A binder to this site on the Rieske (2Fe-2S) protein of Hydrogenophaga faces a mixed surface: strands bearing mostly basic side chains lie beside loops of histidines and nonpolar residues. Charge pairing, hydrogen bonding and close packing must be reconciled within one footprint.

Target sequence: MTDWVDAGDASRLDAAGRTLVRIQGHQIVVFRSADTLHAIDDSCPHSGASLCTGRLDDSGHVKCPAHGLRFRLSDGRMAGSPKGAAALTARVYPVRVSDGVIQIQLGGDGG

Starting antibody Fv: VH: EVQLVESGGGLVQPGGSLRLSCAASGFTSSNYAMTWVRQAPGKGLEWVSVILLKDLTFYADSVKGRFTISRHNSKNTLFLQMNSLRAEDTAVYYCARVEKQMYMDVWGQGTTVTVSS VL: DIQMTQSPSSLSASVGDRVTITCRASQSIYDDLNWYQQKPGKAPKLLIFAASKLQTGAPSRFSGSGSGTDFTLTISSLQPEDFATYYCQQYFDSTAITFGQGTKLEIK

All structures and effects on binding were computed, not measured. Numbering is sequential along each chain; binder residues are marked VH or VL. Each design was compared with the parent, the best design up to then.

## Design 1

VL Tyr30 to Phe, Phe92 to Tyr and Ser94 to Tyr were combined. The original residues touched target Arg55, Asp57 and Asp58; Arg70; and Gly68, respectively. The design was predicted to bind far worse and was discarded. No reliable pose emerged, and no single edit could be blamed.

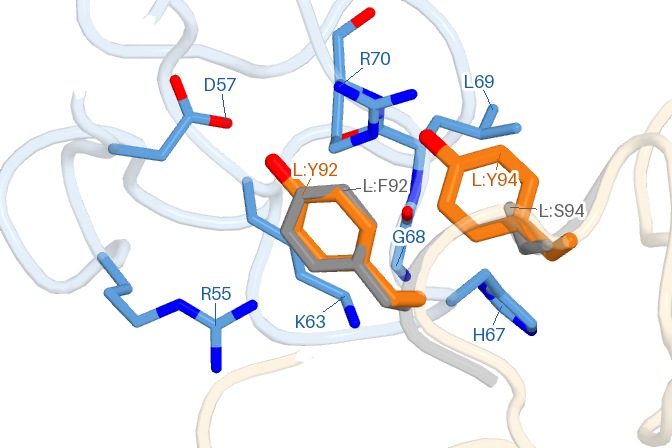
VL Phe92 to Tyr and Ser94 to Tyr, overlaid on the parent's pose near target Gly68 and Arg70 (old side chains gray, new orange, target blue). Dashes in these pictures mark polar contacts in a single prediction; the text follows the consensus of the predictions, so the two can differ.

## Design 2

VL Tyr91, whose backbone hydrogen-bonded to target Lys63, was changed to Asp. Predicted binding was essentially unchanged, and the parent stayed. The bond persisted, as suits a contact made by the main chain.

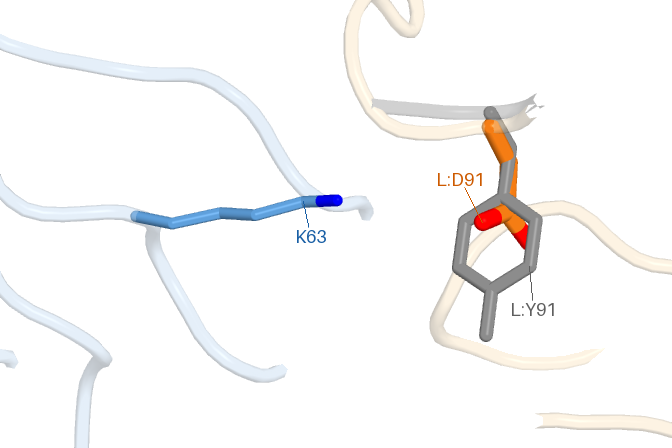
VL Tyr91 to Asp, with target Lys63.

## Design 3

VL Tyr30 to Arg replaced a CDR-L1 ring that lay against target Arg55 and Asp57 and hydrogen-bonded to the Asp58 backbone. A far weaker binder was expected, so the edit was dropped. No dependable pose was found; repulsion from Arg55 may have contributed.

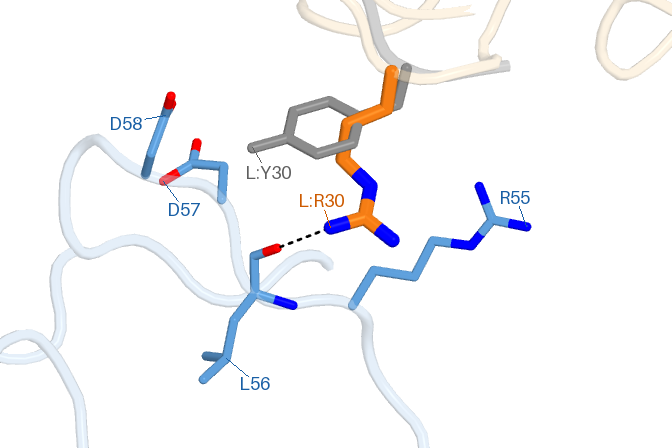
VL Tyr30 to Arg, with target Arg55, Asp57 and Asp58.

## Design 4

The same VL Tyr30 was changed to Ser. This design was predicted to bind much worse and was set aside. Serine touched and hydrogen-bonded to target Arg55 but lost Asp57 and Asp58, probably being too short to reach them.

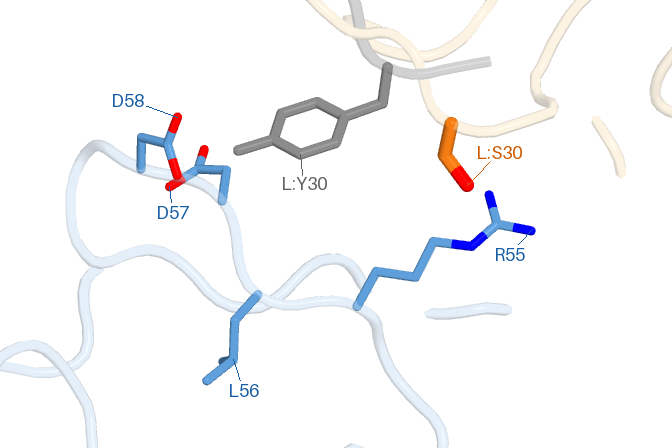
VL Tyr30 to Ser, with target Arg55, Asp57 and Asp58.

## Design 5

VL Tyr30 to Phe, alone, removed the hydroxyl that bonded to target Asp58. The result was expected to be a weaker binder and was not kept. The ring still rested on Arg55 and Asp57, and the decline was milder than with Ser or Arg, suggesting that ring and hydroxyl both contributed.

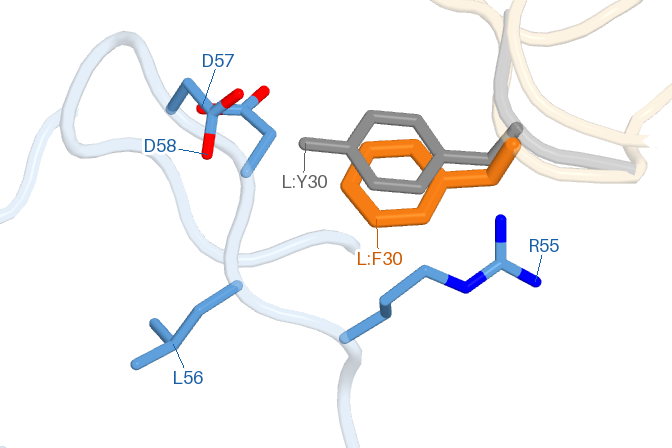
VL Tyr30 to Phe, with target Arg55, Asp57 and Asp58.

## Design 6

VH Leu53 to His altered a CDR-H2 residue that touched target His67 and hydrogen-bonded through its backbone to His46. It was predicted to bind about as well as the parent, which stayed. Both contacts survived, so leucine's side chain appeared replaceable.

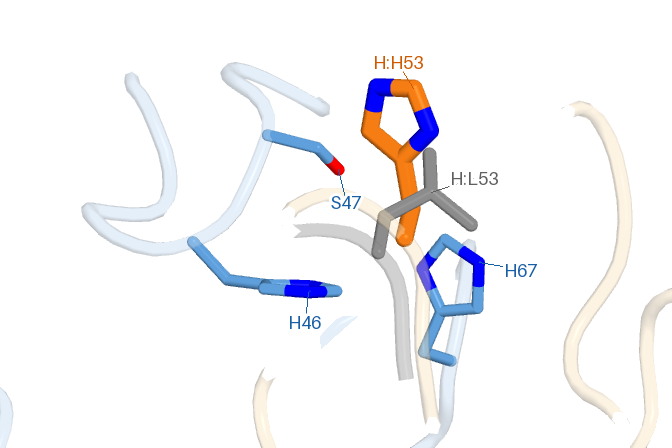
VH Leu53 to His, with target His46 and His67.

## Design 7

VH Lys100 to Asp was combined with VL Tyr30 to Asp and Ser94 to Ala. The lysine had touched target Ala66, the tyrosine Arg55, Asp57 and Asp58, and the serine Gly68. Predicted to bind far worse, the design was abandoned. VL Asp30 formed a salt bridge with Arg55, but the pose shifted, and VL Asp32 lost its own bridge to that arginine. Losing the tyrosine plausibly contributed.

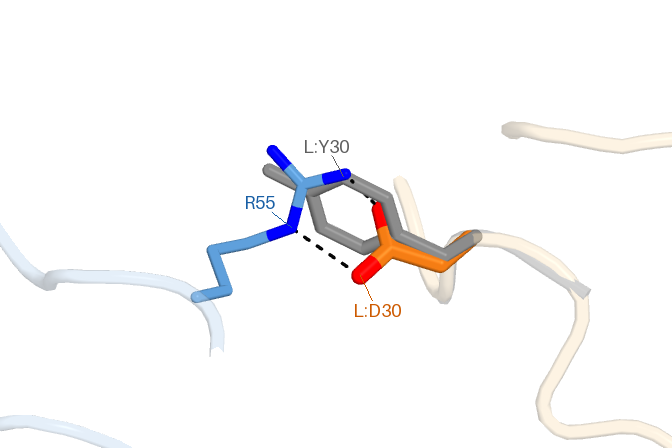
VL Tyr30 to Asp near target Arg55, with the parent overlaid on the new pose.

## Design 8

VH Thr57 to Ser, Lys100 to Gly and Met102 to His were made together. The threonine had no stable contact; the other two, in CDR-H3, touched target Ala66 and His67, respectively. This design was predicted to bind better and became the parent. VH Gly100 and His102 only grazed the target, but VH Gln101 now hydrogen-bonded to Lys63 and lay against His67. The loop may have resettled, though no edit could be credited individually.

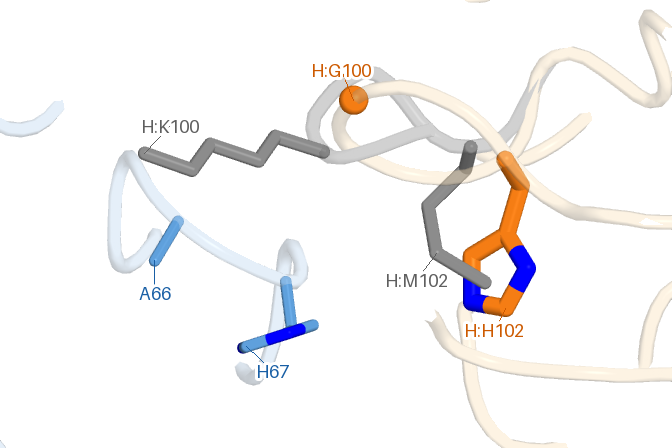
VH Lys100 to Gly and Met102 to His, with target Ala66 and His67.

## Design 9

VH Phe58 to Tyr added a hydroxyl to a ring nestled against target Leu69, Met78 and Pro82. The design was expected to be a much weaker binder and was rejected. The pose moved, the tyrosine merely brushed Met78 and Ser81, and VH Gln101 lost its hydrogen bond. This nonpolar patch probably could not accommodate a hydroxyl.

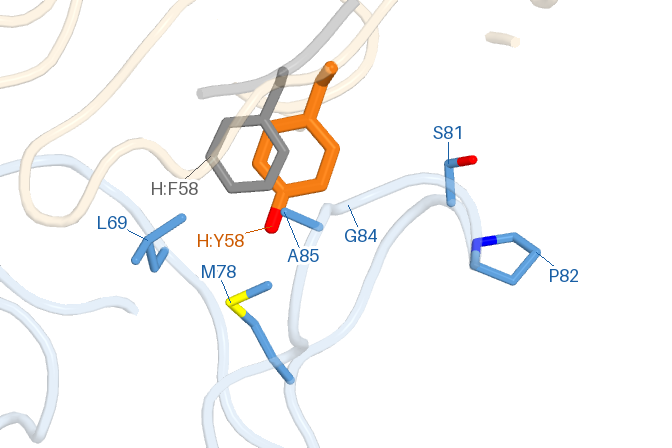
VH Phe58 to Tyr, with target Leu69, Met78 and Pro82.

## Design 10

VH Leu56 to Met and Gly100 to Asp accompanied VL Ala96 to His. The leucine had touched target His46 and Ala86, the glycine had grazed Ala66, and the alanine had no stable contact. The combination was predicted to bind worse and was dropped. The methionine lay instead against Met78, Pro82 and Leu88, while the other new residues made no lasting contact. VH Gln101 lost its bond to Lys63, a possible cause not traceable to one edit.

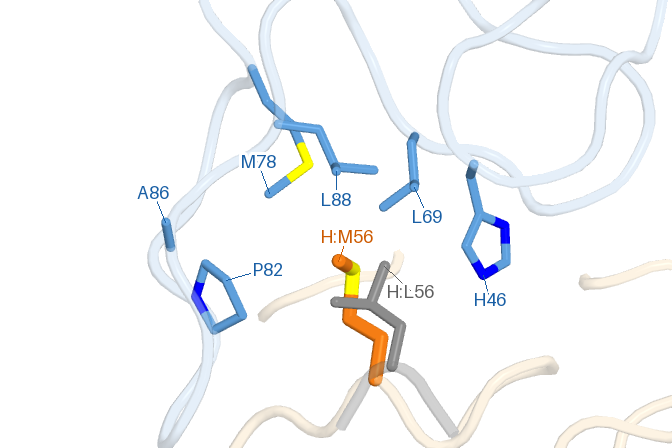
VH Leu56 to Met, with target His46, Met78, Pro82 and Leu88.

## Design 11

VH Gln101, which hydrogen-bonded to target Lys63 and touched His67 and Gly68, was changed to Arg. A weaker binder was expected, and the parent stayed. Arginine traded those contacts for packing and a hydrogen bond at Pro65, presumably because it cannot accept a bond from lysine as an amide can.

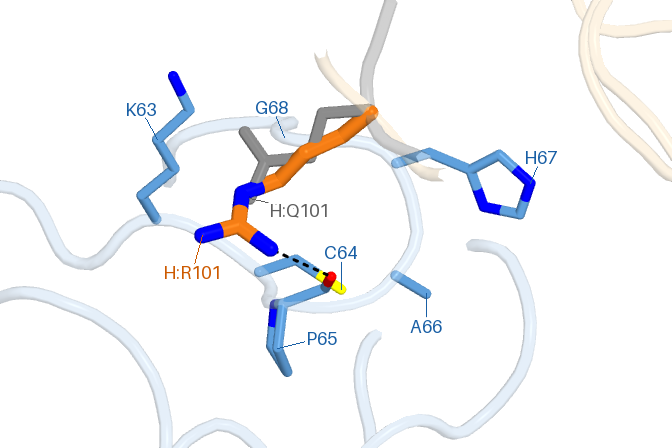
VH Gln101 to Arg, with target Lys63, Pro65 and His67.

## Design 12

VL Ser94 to Asp altered a CDR-L3 residue then hydrogen-bonded to the backbone of target His67 and Gly68. The design was predicted to bind far worse and was discarded. Aspartate touched Gly68 and Leu69 and bonded to the latter's backbone, while VL Asp93 gained a salt bridge with Arg70. The cost of burying a charge may have outweighed these gains.

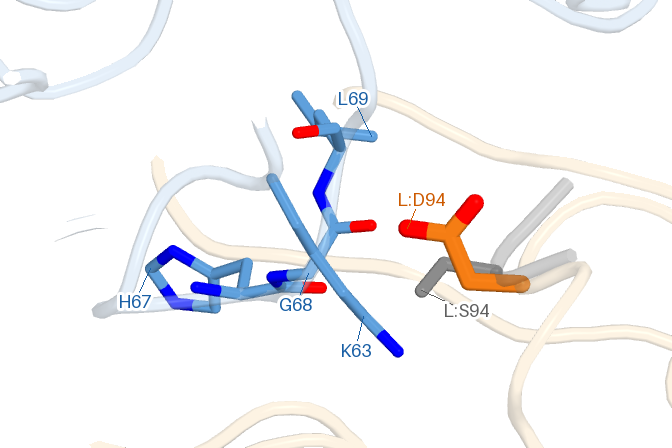
VL Ser94 to Asp, with target His67, Gly68 and Leu69.

## Design 13

VL Tyr91 to Lys placed a positive charge on the residue whose backbone bound target Lys63. It was predicted to bind worse and was not retained. That bond held, but the one from VH Gln101 to Lys63 disappeared, perhaps disturbed by the added charge.

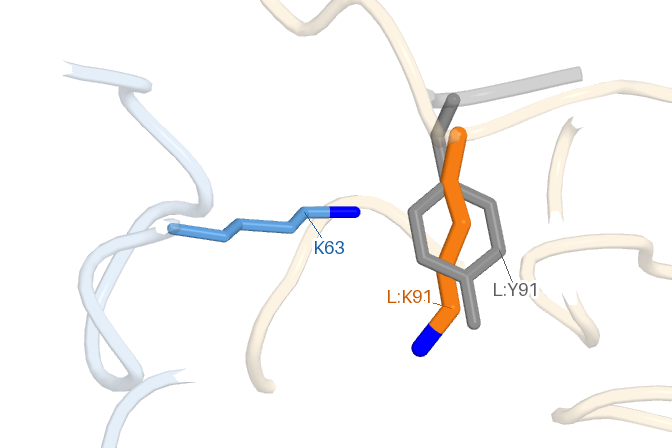
VL Tyr91 to Lys, with target Lys63.

## Design 14

VL Asp32, salt-bridged to both target Arg55 and Lys63, was changed to Trp. The design was expected to be a far weaker binder and was dropped. No credible pose was obtained, probably because a bulky neutral ring could replace neither bridge.

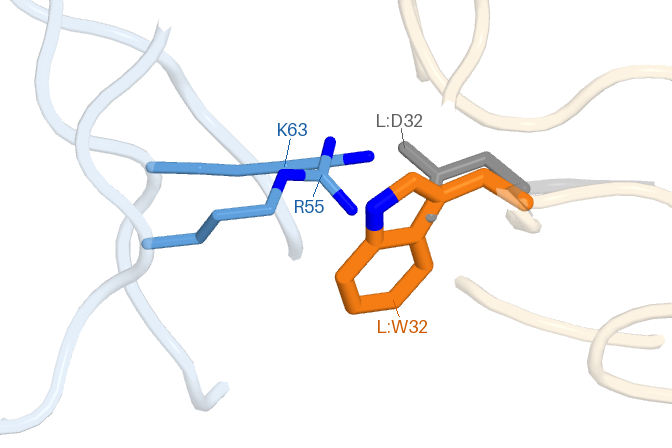
VL Asp32 to Trp, overlaid on the parent's pose near target Arg55 and Lys63.

## Design 15

VL Tyr91 to Glu again altered the backbone partner of target Lys63. Predicted to bind much worse, it was set aside. The bond remained, and the contacts did not explain why Glu failed when Asp had been tolerated in the earlier parent.

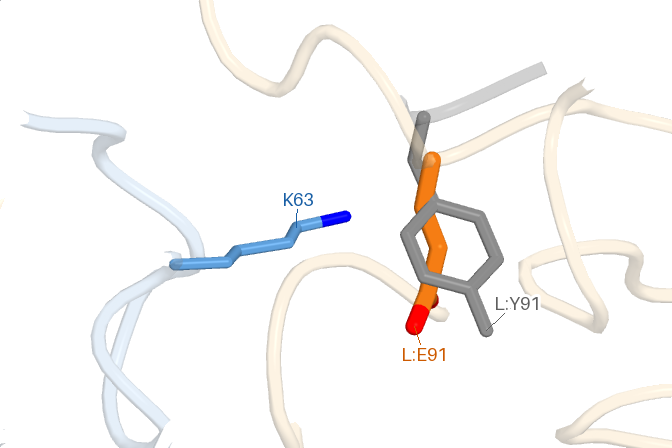
VL Tyr91 to Glu, with target Lys63.

## Design 16

VH Leu53, in contact with target His46 and His67, was changed to Pro. The design was expected to be a stronger binder and became the parent. The contacts were unchanged; proline may have stiffened CDR-H2 in a shape suited to binding.

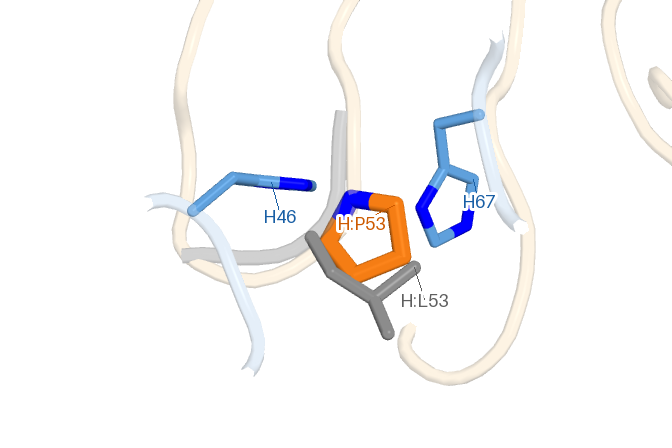
VH Leu53 to Pro, with target His46 and His67.

## Design 17

VL Ser94 to Val replaced the residue hydrogen-bonded to the backbone of target Gly68. It was predicted to bind better and was carried forward. Valine gave up the bond but sat against Gly68 and Leu69, and VH Gln101 gained contact with Pro65. Given the result with Asp, this spot seemed to prefer a compact nonpolar group.

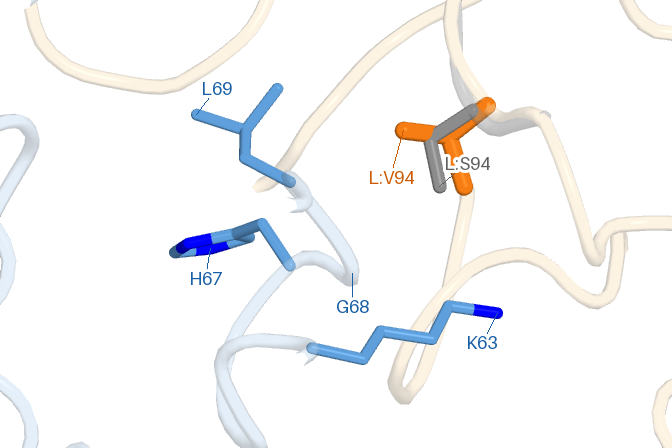
VL Ser94 to Val, with target Gly68 and Leu69.

## Design 18

VH Gly100, which grazed target Ala66, was changed to Asn. The design was predicted to bind worse, and the parent stayed. Asparagine added no contact, and VH Gln101 lost Lys63 and Gly68. Glycine's flexibility may have helped position its neighbor.

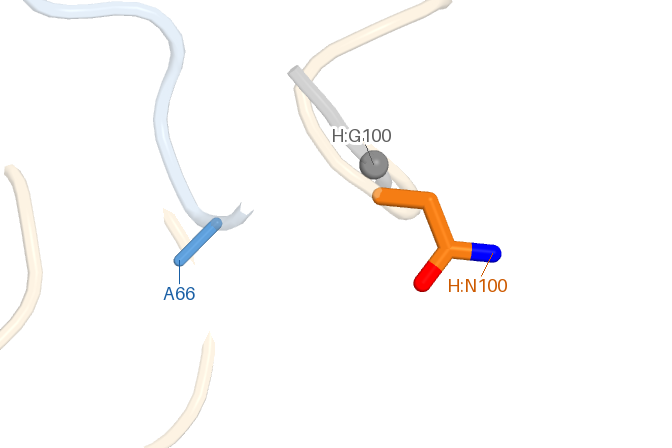
VH Gly100 to Asn, with target Ala66.

## What the target favors

Design 17 was the best overall and was predicted to bind far better than the start. It carried VH Pro53, Ser57, Gly100 and His102, and VL Val94.

Final sequence: VH: EVQLVESGGGLVQPGGSLRLSCAASGFTSSNYAMTWVRQAPGKGLEWVSVILPKDLSFYADSVKGRFTISRHNSKNTLFLQMNSLRAEDTAVYYCARVEGQHYMDVWGQGTTVTVSS VL: DIQMTQSPSSLSASVGDRVTITCRASQSIYDDLNWYQQKPGKAPKLLIFAASKLQTGAPSRFSGSGSGTDFTLTISSLQPEDFATYYCQQYFDVTAITFGQGTKLEIK

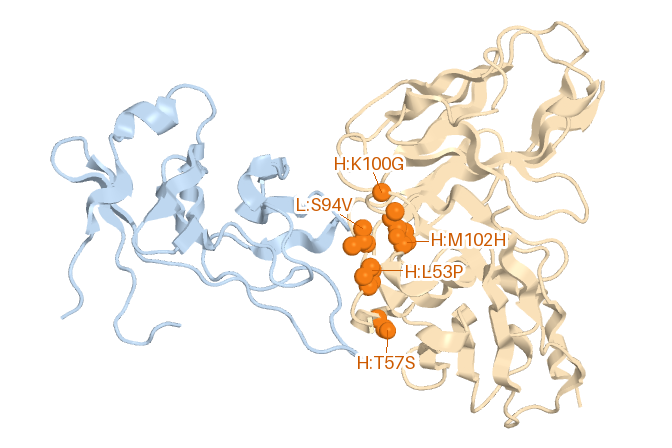
The final complex, with the target pale blue, the binder pale orange and side chains differing from the start as orange spheres.

At the charged strands, the predictions favored Tyr at VL 30, with both ring and hydroxyl, and Asp at VL 32 bridging target Arg55 and Lys63. VL Asp31 also paired with Arg55, though it was never varied. VH Gln101 supplied an amide for Lys63, apparently helped by Gly at VH 100.

At the loops, they favored nonpolar groups: Pro at VH 53 against target His46 and His67, Phe at VH 58 against Leu69 and Met78, and Val at VL 94 against Gly68 and Leu69.

They disfavored a hydroxyl on the VH 58 ring, Asp at VL 94, Arg at VH 101, Trp at VL 32 and every replacement tried for VL Tyr30. Lys and Glu were also disfavored at VL 91, even though its contact with target Lys63 ran through the backbone.